An exposed β-strand poses a twofold chemical problem: its backbone needs hydrogen-bond partners in place of water, while the side chains around it need a surface of matching shape and polarity. The target here, an acyl dehydratase from Actinomycetota, presents such a strand beside helical surfaces, and the binder is a nanobody.

Target sequence: MDARTYRVTRADLVAYAAASGDHNPIHQDEAVALSVGLPGVIAHGMYTLALVARYVDESVGHSGQIAELTAKFTKPVVVPAEGVEVVVEGELTESEGQRVVALTVTCNGEKVLGNPRAVLRA

Starting nanobody: QLQLVESGGGLVQAGGSMRLSCAASGFSSDTEFGWHRQAPGKQRELVAKILLDDTFYDDSVKGRFTISRDNTKNTVYLQMNSLKVEDTAVYYCAAIEGRGGYFRIYWGQGTQVTVSS

Predicted complex (target, then binder):
Amino acid sequence: MDARTYRVTRADLVAYAAASGDHNPIHQDEAVALSVGLPGVIAHGMYTLALVARYVDESVGHSGQIAELTAKFTKPVVVPAEGVEVVVEGELTESEGQRVVALTVTCNGEKVLGNPRAVLRA
Amino acid sequence: QLQLVESGGGLVQAGGSMRLSCAASGFSSDTEFGWHRQAPGKQRELVAKILLDDTFYDDSVKGRFTISRDNTKNTVYLQMNSLKVEDTAVYYCAAIEGRGGYFRIYWGQGTQVTVSS
Repeated sequence: MDARTYRVTRADLVAYAAASGDHNPIHQDEAVALSVGLPGVIAHGMYTLALVARYVDESVGHSGQIAELTAKFTKPVVVPAEGVEVVVEGELTESEGQRVVALTVTCNGEKVLGNPRAVLRA
Repeated sequence: QLQLVESGGGLVQAGGSMRLSCAASGFSSDTEFGWHRQAPGKQRELVAKILLDDTFYDDSVKGRFTISRDNTKNTVYLQMNSLKVEDTAVYYCAAIEGRGGYFRIYWGQGTQVTVSS
């Protein structure tokens, strides 16, 4: 499937904090993020997974197709004041009636999720 | 293995009430459950979530909707009161599990809720 680029801004993270209830200051306050050893403000891991889910829905042309989404958080998505781009690309395979999307999710050329995959509905 | 099956959707008049159920087999006690909805032409949005006794609601439904979990029946509920036309959507049950840095999100097939004026 075609790769898609998603822009992520600090304003997006503020809106996501409100929508999700996750107000951990490492996602909004750079001084706090730096104080705990992070390289800056980072995206919520679940925000990154939501981008992946959106990528899959957009690429297959309709929503409601993901039954299961799995990943390991391996590197933070650092979001500077000017924002950052996250690139999502998937390979759809079908075996024995099961459709699976193996994903690659990168930020600044580095993978940020380990073994991200989506299982689609039959 | 792990499954989420929604039920209870249908047609209801504005101002009415409806209760959605999500049969959630095979999940642990520390699983976070949520209800999401997707209206035509819109992105899926979180409506409510529950982890143990902690709940969260989107501002658009606060005071009208109640999420609950019955561990003896392995069922998650969404009680929807004072329904509005803008609540019309497909409602999805979701489960989130995390272990050892791995996260898994499960989704149900969805149940249609239609609110008529």

All structures and outcomes below are computed predictions, and none has been measured. Numbering is sequential along each chain, not by an antibody scheme.

At the start, the binder's CDR3 and adjoining framework run along the target strand, with Gly101, Phe103, Ile105 and Trp107 pairing backbone to backbone with target Phe73, Ala71, Leu69 and Ala67, respectively. In CDR2, Lys49 and Phe56 meet a helix end at target Ala19 to Gly21. Each mutant of the binder is built from and compared with the reference, the best design so far.

D30S+F56H+Y102D+F103D ranks far worse than the starting design. Aromatic rings that lay against the target's helix end and strand become polar or charged groups. No reliable complex emerges, so the blame cannot be divided.

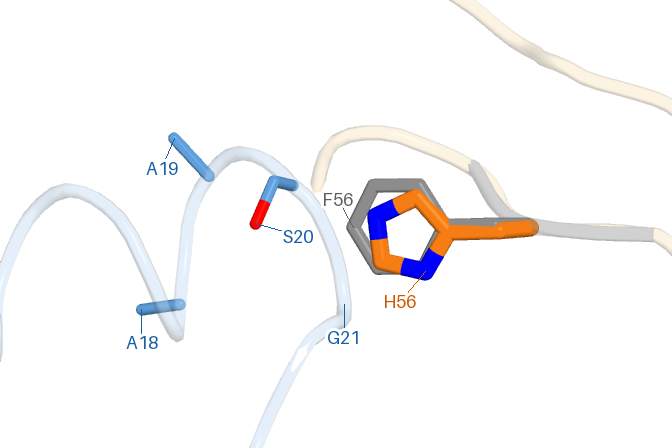
F56H, overlaid on the reference pose near target Ala18 to Gly21, with the old side chain gray, the new one orange and target residues blue. Each close-up shows one of several predicted models, with close polar atoms joined by dashes; the text follows the consensus of the predictions, so the two can differ.

With F56H alone, predicted affinity decreases sharply, again without a dependable pose. Binder Phe56 covers target Ala19, Ser20 and Gly21, and the smaller, more polar imidazole may be a poorer cover for these small residues.

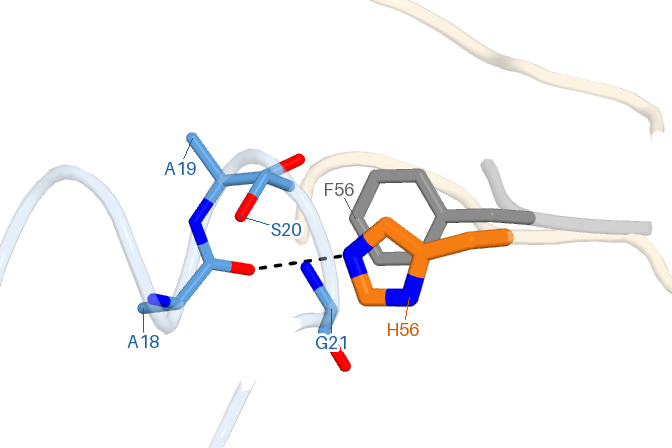
F56H beside target Ala18, Ala19, Ser20 and Gly21.

K49E+I96L+G100W+F103M is strongly disfavored by the calculation, and its placement is uncertain. Glutamate cannot donate the hydrogen bond that binder Lys49 gives to the target Ser20 backbone, though the other edits may also contribute.

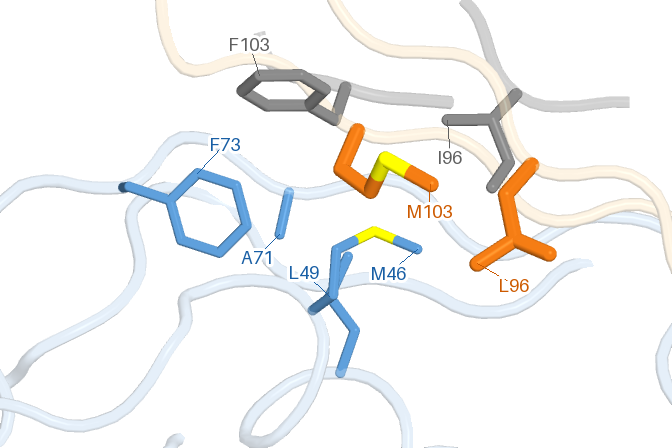
F103M and I96L with target Met46, Leu49, Ala71 and Phe73.

F103A produces a large increase in predicted affinity and becomes the reference. Alanine keeps both the backbone bond to target Ala71 and the contact with Phe73, while binder Arg104 gains packing against target Glu68. Perhaps a methyl group lets the paired strands settle together more easily than a bulky ring does.

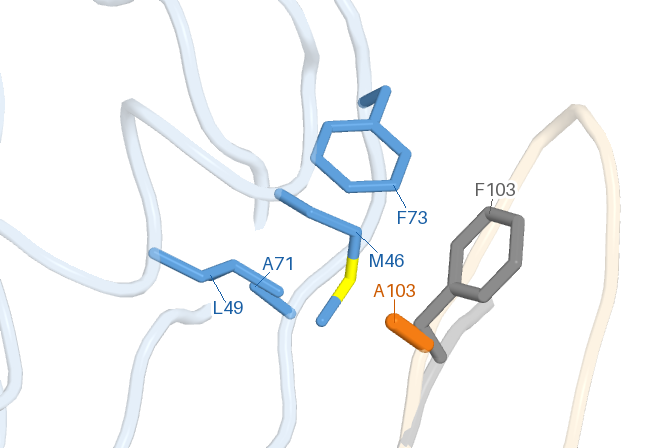
F103A with target Met46, Leu49, Ala71 and Phe73.

The predicted effect of L52G+F56H+Y102L+I105V is negative. Binder His56 hydrogen-bonds to the backbone of target Ala18, Ala19 and Gly21 but loses packing on Ala19. Binder Val105 retains strand pairing while giving up isoleucine's packing against target Met46 and Leu69. Either loss could matter.

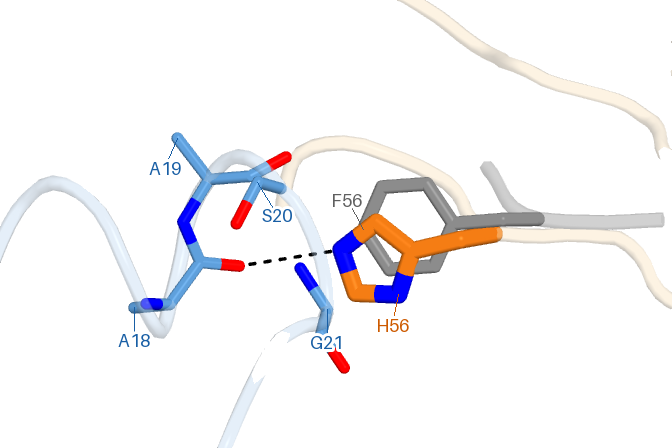
F56H at the target segment Ala18 to Gly21.

S29D+F56H+Y102E+A103S ranks far worse. Binder Ser103 preserves alanine's contacts, and His56 and the framework gain hydrogen bonds, so the contacts do not readily explain the drop. The cost of stripping water from the new polar groups is one possibility.

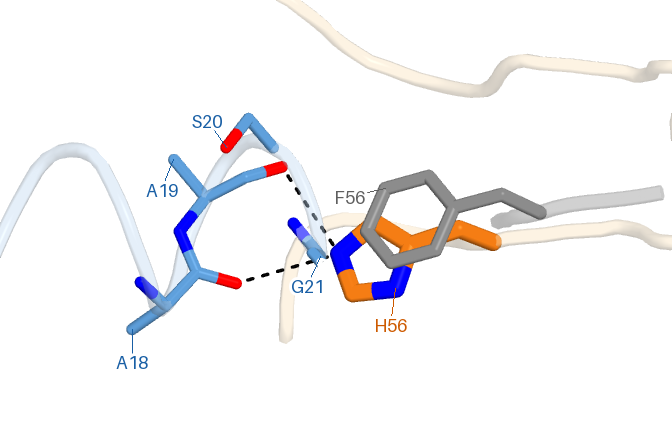
F56H facing target Ala18 to Gly21.

F56H+E97Q+Y102L+A103V leaves predicted affinity about the same and is not adopted. Binder Val103 keeps its contacts with target Ala71 and Phe73 and also reaches Leu49. This added nonpolar contact might offset a cost from the histidine.

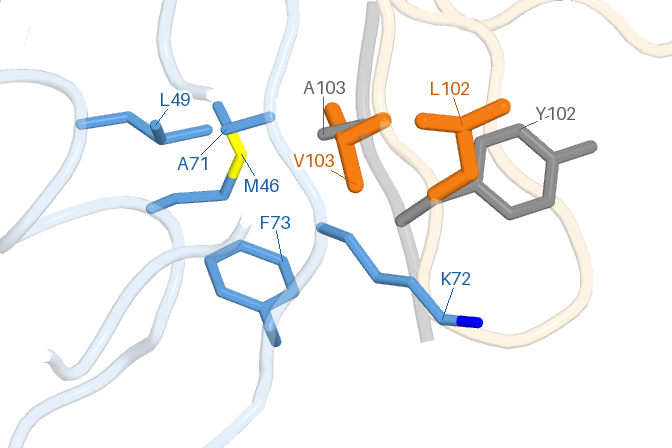
A103V and Y102L with target Met46, Leu49 and Ala71 to Phe73.

F56H, now alone on the Ala103 background, is disfavored by the calculation. The histidine bonds to the backbone of target Gly21 but no longer rests on Ala19. Apparently the hydrogen bond does not repay the loss of the phenyl ring.

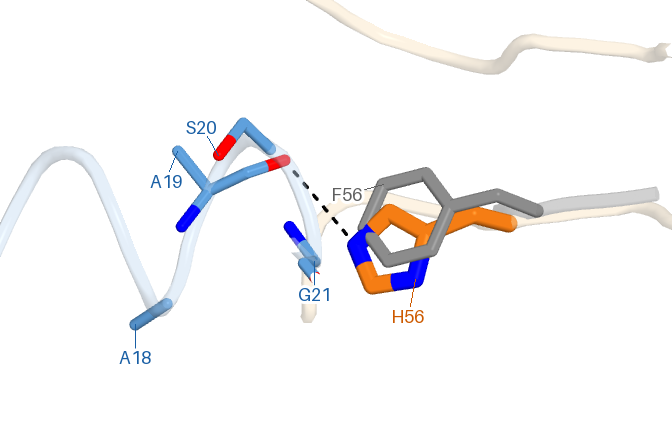
F56H next to target Ala18 to Gly21.

For D58I+G101E+R104L+I105A, predicted affinity decreases greatly, and no trustworthy pose remains. The edits remove binder Arg104, which forms a salt bridge with target Glu68, shorten the side chain touching target Met46 and Leu69, and replace a strand-pairing glycine. Any of these could unsettle CDR3.

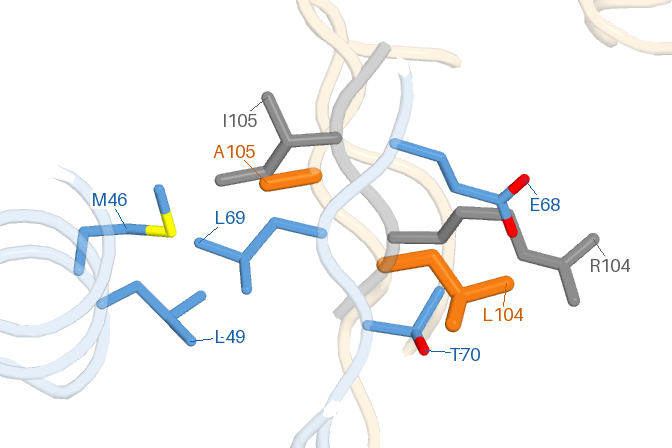
I105A and R104L with target Met46, Leu49 and Glu68 to Thr70.

G101Y+Y102L+R104L+Y106N has a strongly negative predicted effect and cannot be placed reliably. In the reference, all these positions lie along the target strand from Glu68 to Phe73. Losing glycine's flexibility or arginine's charge is a plausible cause, but neither is isolated.

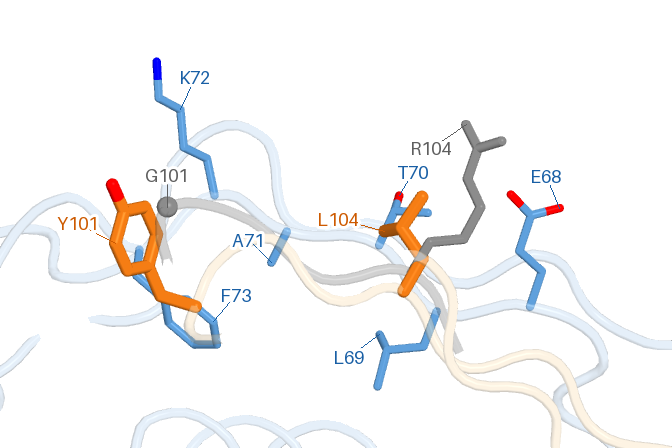
G101Y and R104L, overlaid on the reference pose along target Glu68 to Phe73.

I105Y ranks far worse. Tyrosine still touches target Met46 and Leu69 and keeps the backbone bond, so no lost contact accounts for the result. A long, rigid phenol may simply fit this nonpolar patch less well than a compact aliphatic group.

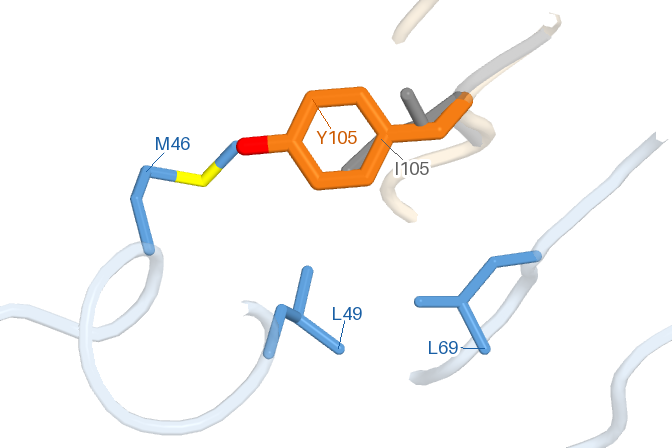
I105Y among target Met46, Leu49 and Leu69.

Predicted affinity decreases with F56H+I96T+Y102D+I105V. Binder His56 adds hydrogen bonds and Thr96 meets target Met46 more fully, but Val105 loses packing against target Met46 and Leu69. Binder Asp102 only grazes target Lys72, forming no salt bridge.

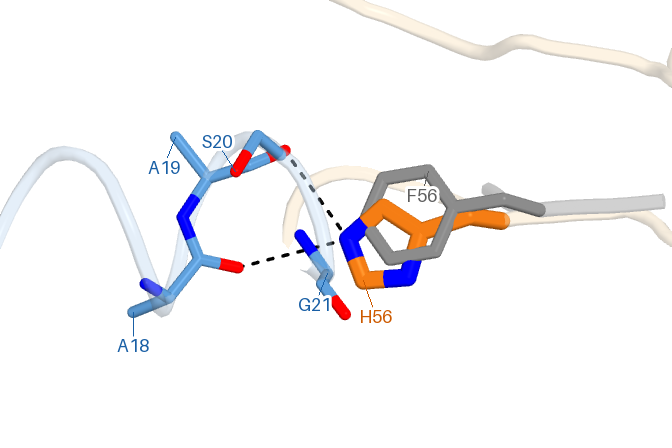
F56H alongside target Ala18 to Gly21.

I96T+G98I+Y102L+I105V is favored by the calculation, and all its edits pass into the reference. Where binder Gly98 had no lasting contact, isoleucine lies against target Met46 and Phe73. Binder Thr96 and Leu102 also settle against target Met46 and Lys72, respectively, although Val105 keeps only its backbone bond and Arg104 loses its salt bridge to target Glu68. The new hydrophobic contact at position 98 is an attractive explanation, but the gain belongs to the whole set.

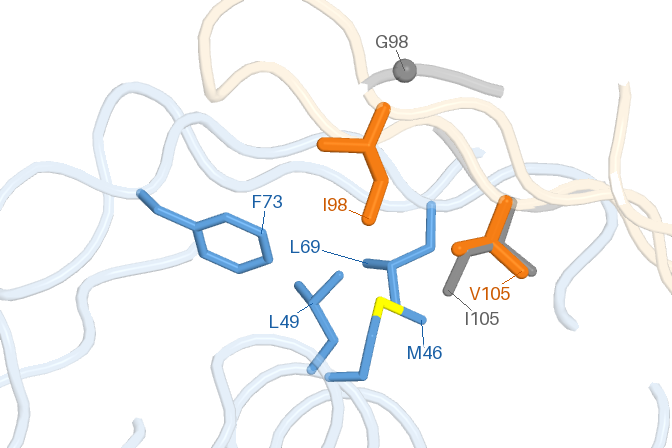
I105V and G98I with target Met46, Leu49, Leu69 and Phe73.

K49S+F56L+R104L+V105D ranks far worse than this reference, with no credible pose. Both CDR2 residues at the target's helix end are altered, and aspartate would bring a charge beside target Met46 and Leu69, where burying it is probably costly.

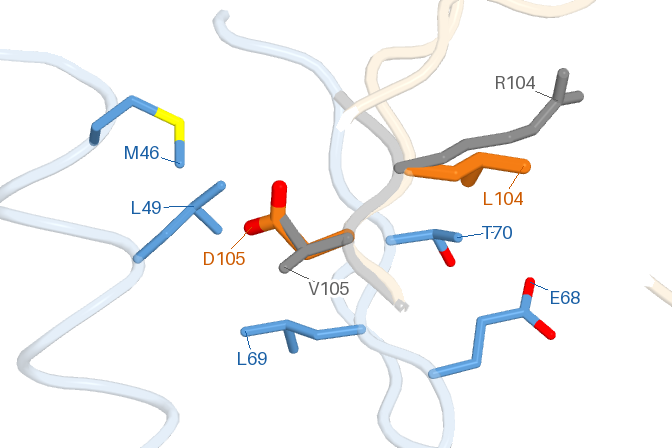
V105D and R104L, overlaid on the reference pose near target Met46, Leu49 and Glu68 to Thr70.

K49T alone causes a large decrease in predicted affinity. Binder Lys49 reaches the backbone of target Ser20, whereas threonine makes no persistent contact. The interaction seems to require a donor on a long side chain.

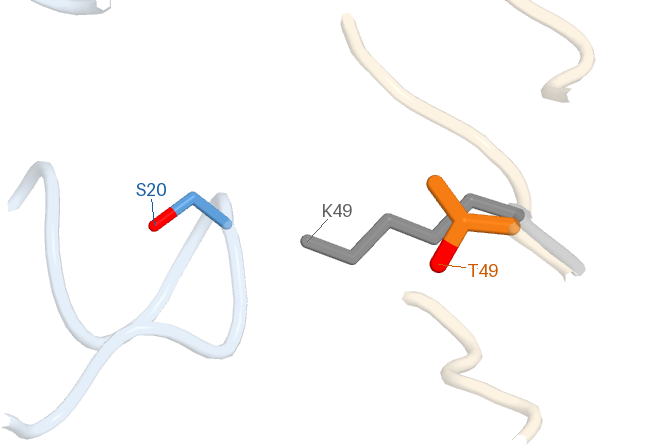
K49T with target Ser20.

The calculation strongly disfavors F56L+A103M+V105Y+Y106R. Binder Met103 and Tyr105 both contact target Met46 and Leu49, and binder Arg106 forms a salt bridge with target Glu68. However, binder Ile98 loses its packing and Leu56 only skims the helix end. The larger side chains may crowd Ile98 out.

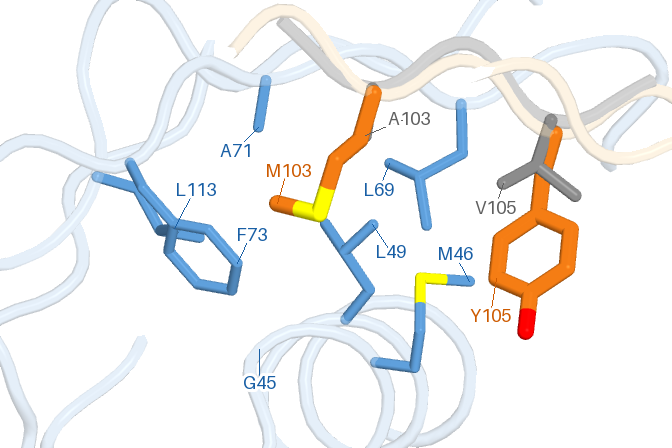
A103M and V105Y amid target residues including Met46, Leu49, Leu69 and Phe73.

D53T+F56H+R99P+V105I ranks far worse. Binder Ile105 regains packing against target Met46, Leu49 and Leu69, while His56 again trades packing on target Ala19 for hydrogen bonds. Binder positions 53 and 99 make no stable contact before or after, although proline could distort CDR3.

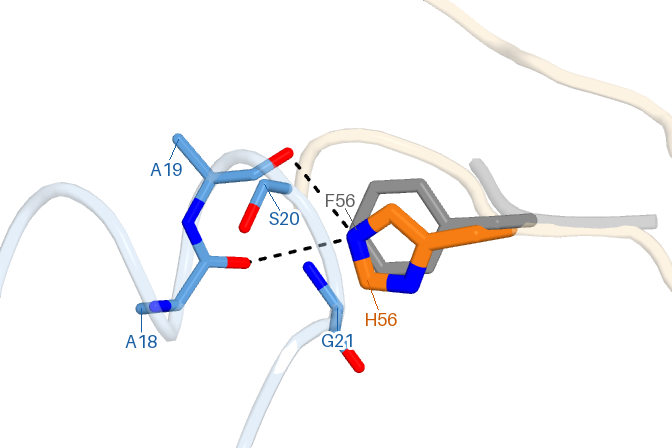
F56H shown with target Ala18 to Gly21.

The predicted effect of F56V is negative. Valine merely brushes target Ala19 to Gly21, which phenylalanine covers, suggesting that this position needs reach and breadth as well as hydrophobicity.

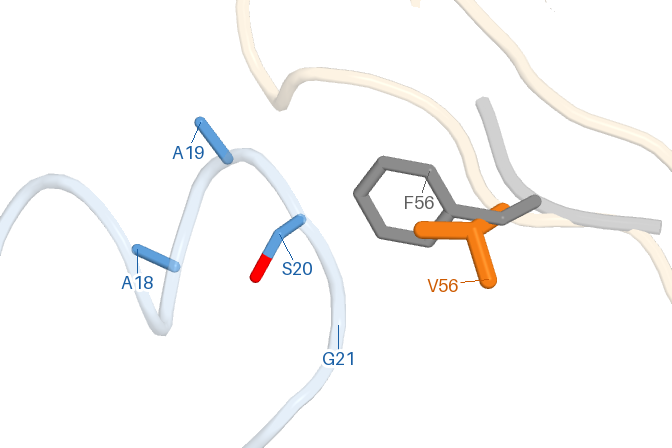
F56V beside target Ala18 to Gly21.

D58V ranks about level with the reference and is not kept. Binder Asp58 has no steady partner on the target, and valine's glancing contact with target Ala19 appears to add little.

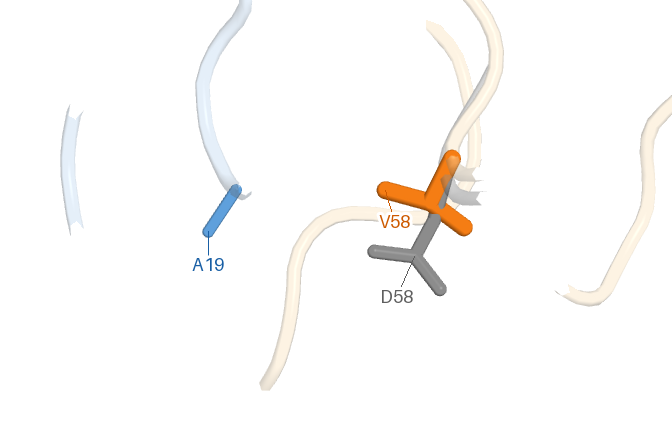
D58V with target Ala19.

The best design overall is I96T+G98I+Y102L+F103A+I105V, which ranks far better than the start and has a confidently predicted interface.

Final nanobody: QLQLVESGGGLVQAGGSMRLSCAASGFSSDTEFGWHRQAPGKQRELVAKILLDDTFYDDSVKGRFTISRDNTKNTVYLQMNSLKVEDTAVYYCAATEIRGGLARVYWGQGTQVTVSS

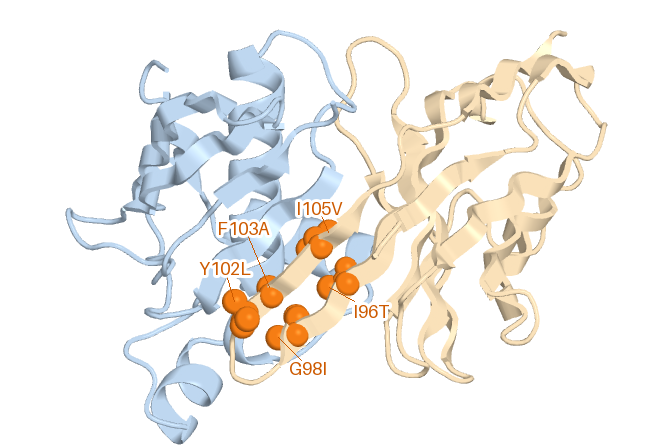
The whole final complex, with the target pale blue, the binder pale orange and side chains that differ from the start as orange spheres.

The predictions favor a binder that extends the target's sheet through backbone bonds from positions 101, 103, 105 and 107. Along that strand they prefer compact nonpolar side chains: alanine at 103, with valine tolerated in one combination, and valine or isoleucine at 105. Binder Thr96, Ile98 and Leu102, favored as a set with Val105, cover target Met46, Phe73 and Lys72. At the target's helix end, single edits support keeping the long donor of binder Lys49 and the nonpolar ring of Phe56.

The predictions argue against phenylalanine at binder position 103, tyrosine at 105, threonine at 49, and histidine or valine at 56. Acidic residues at 103 or 105 and replacements of Gly101 or Arg104 also look risky, although they appear only in combinations. On this target, extra hydrogen bonds or salt bridges do not reliably raise predicted affinity when they come at the expense of a good nonpolar fit.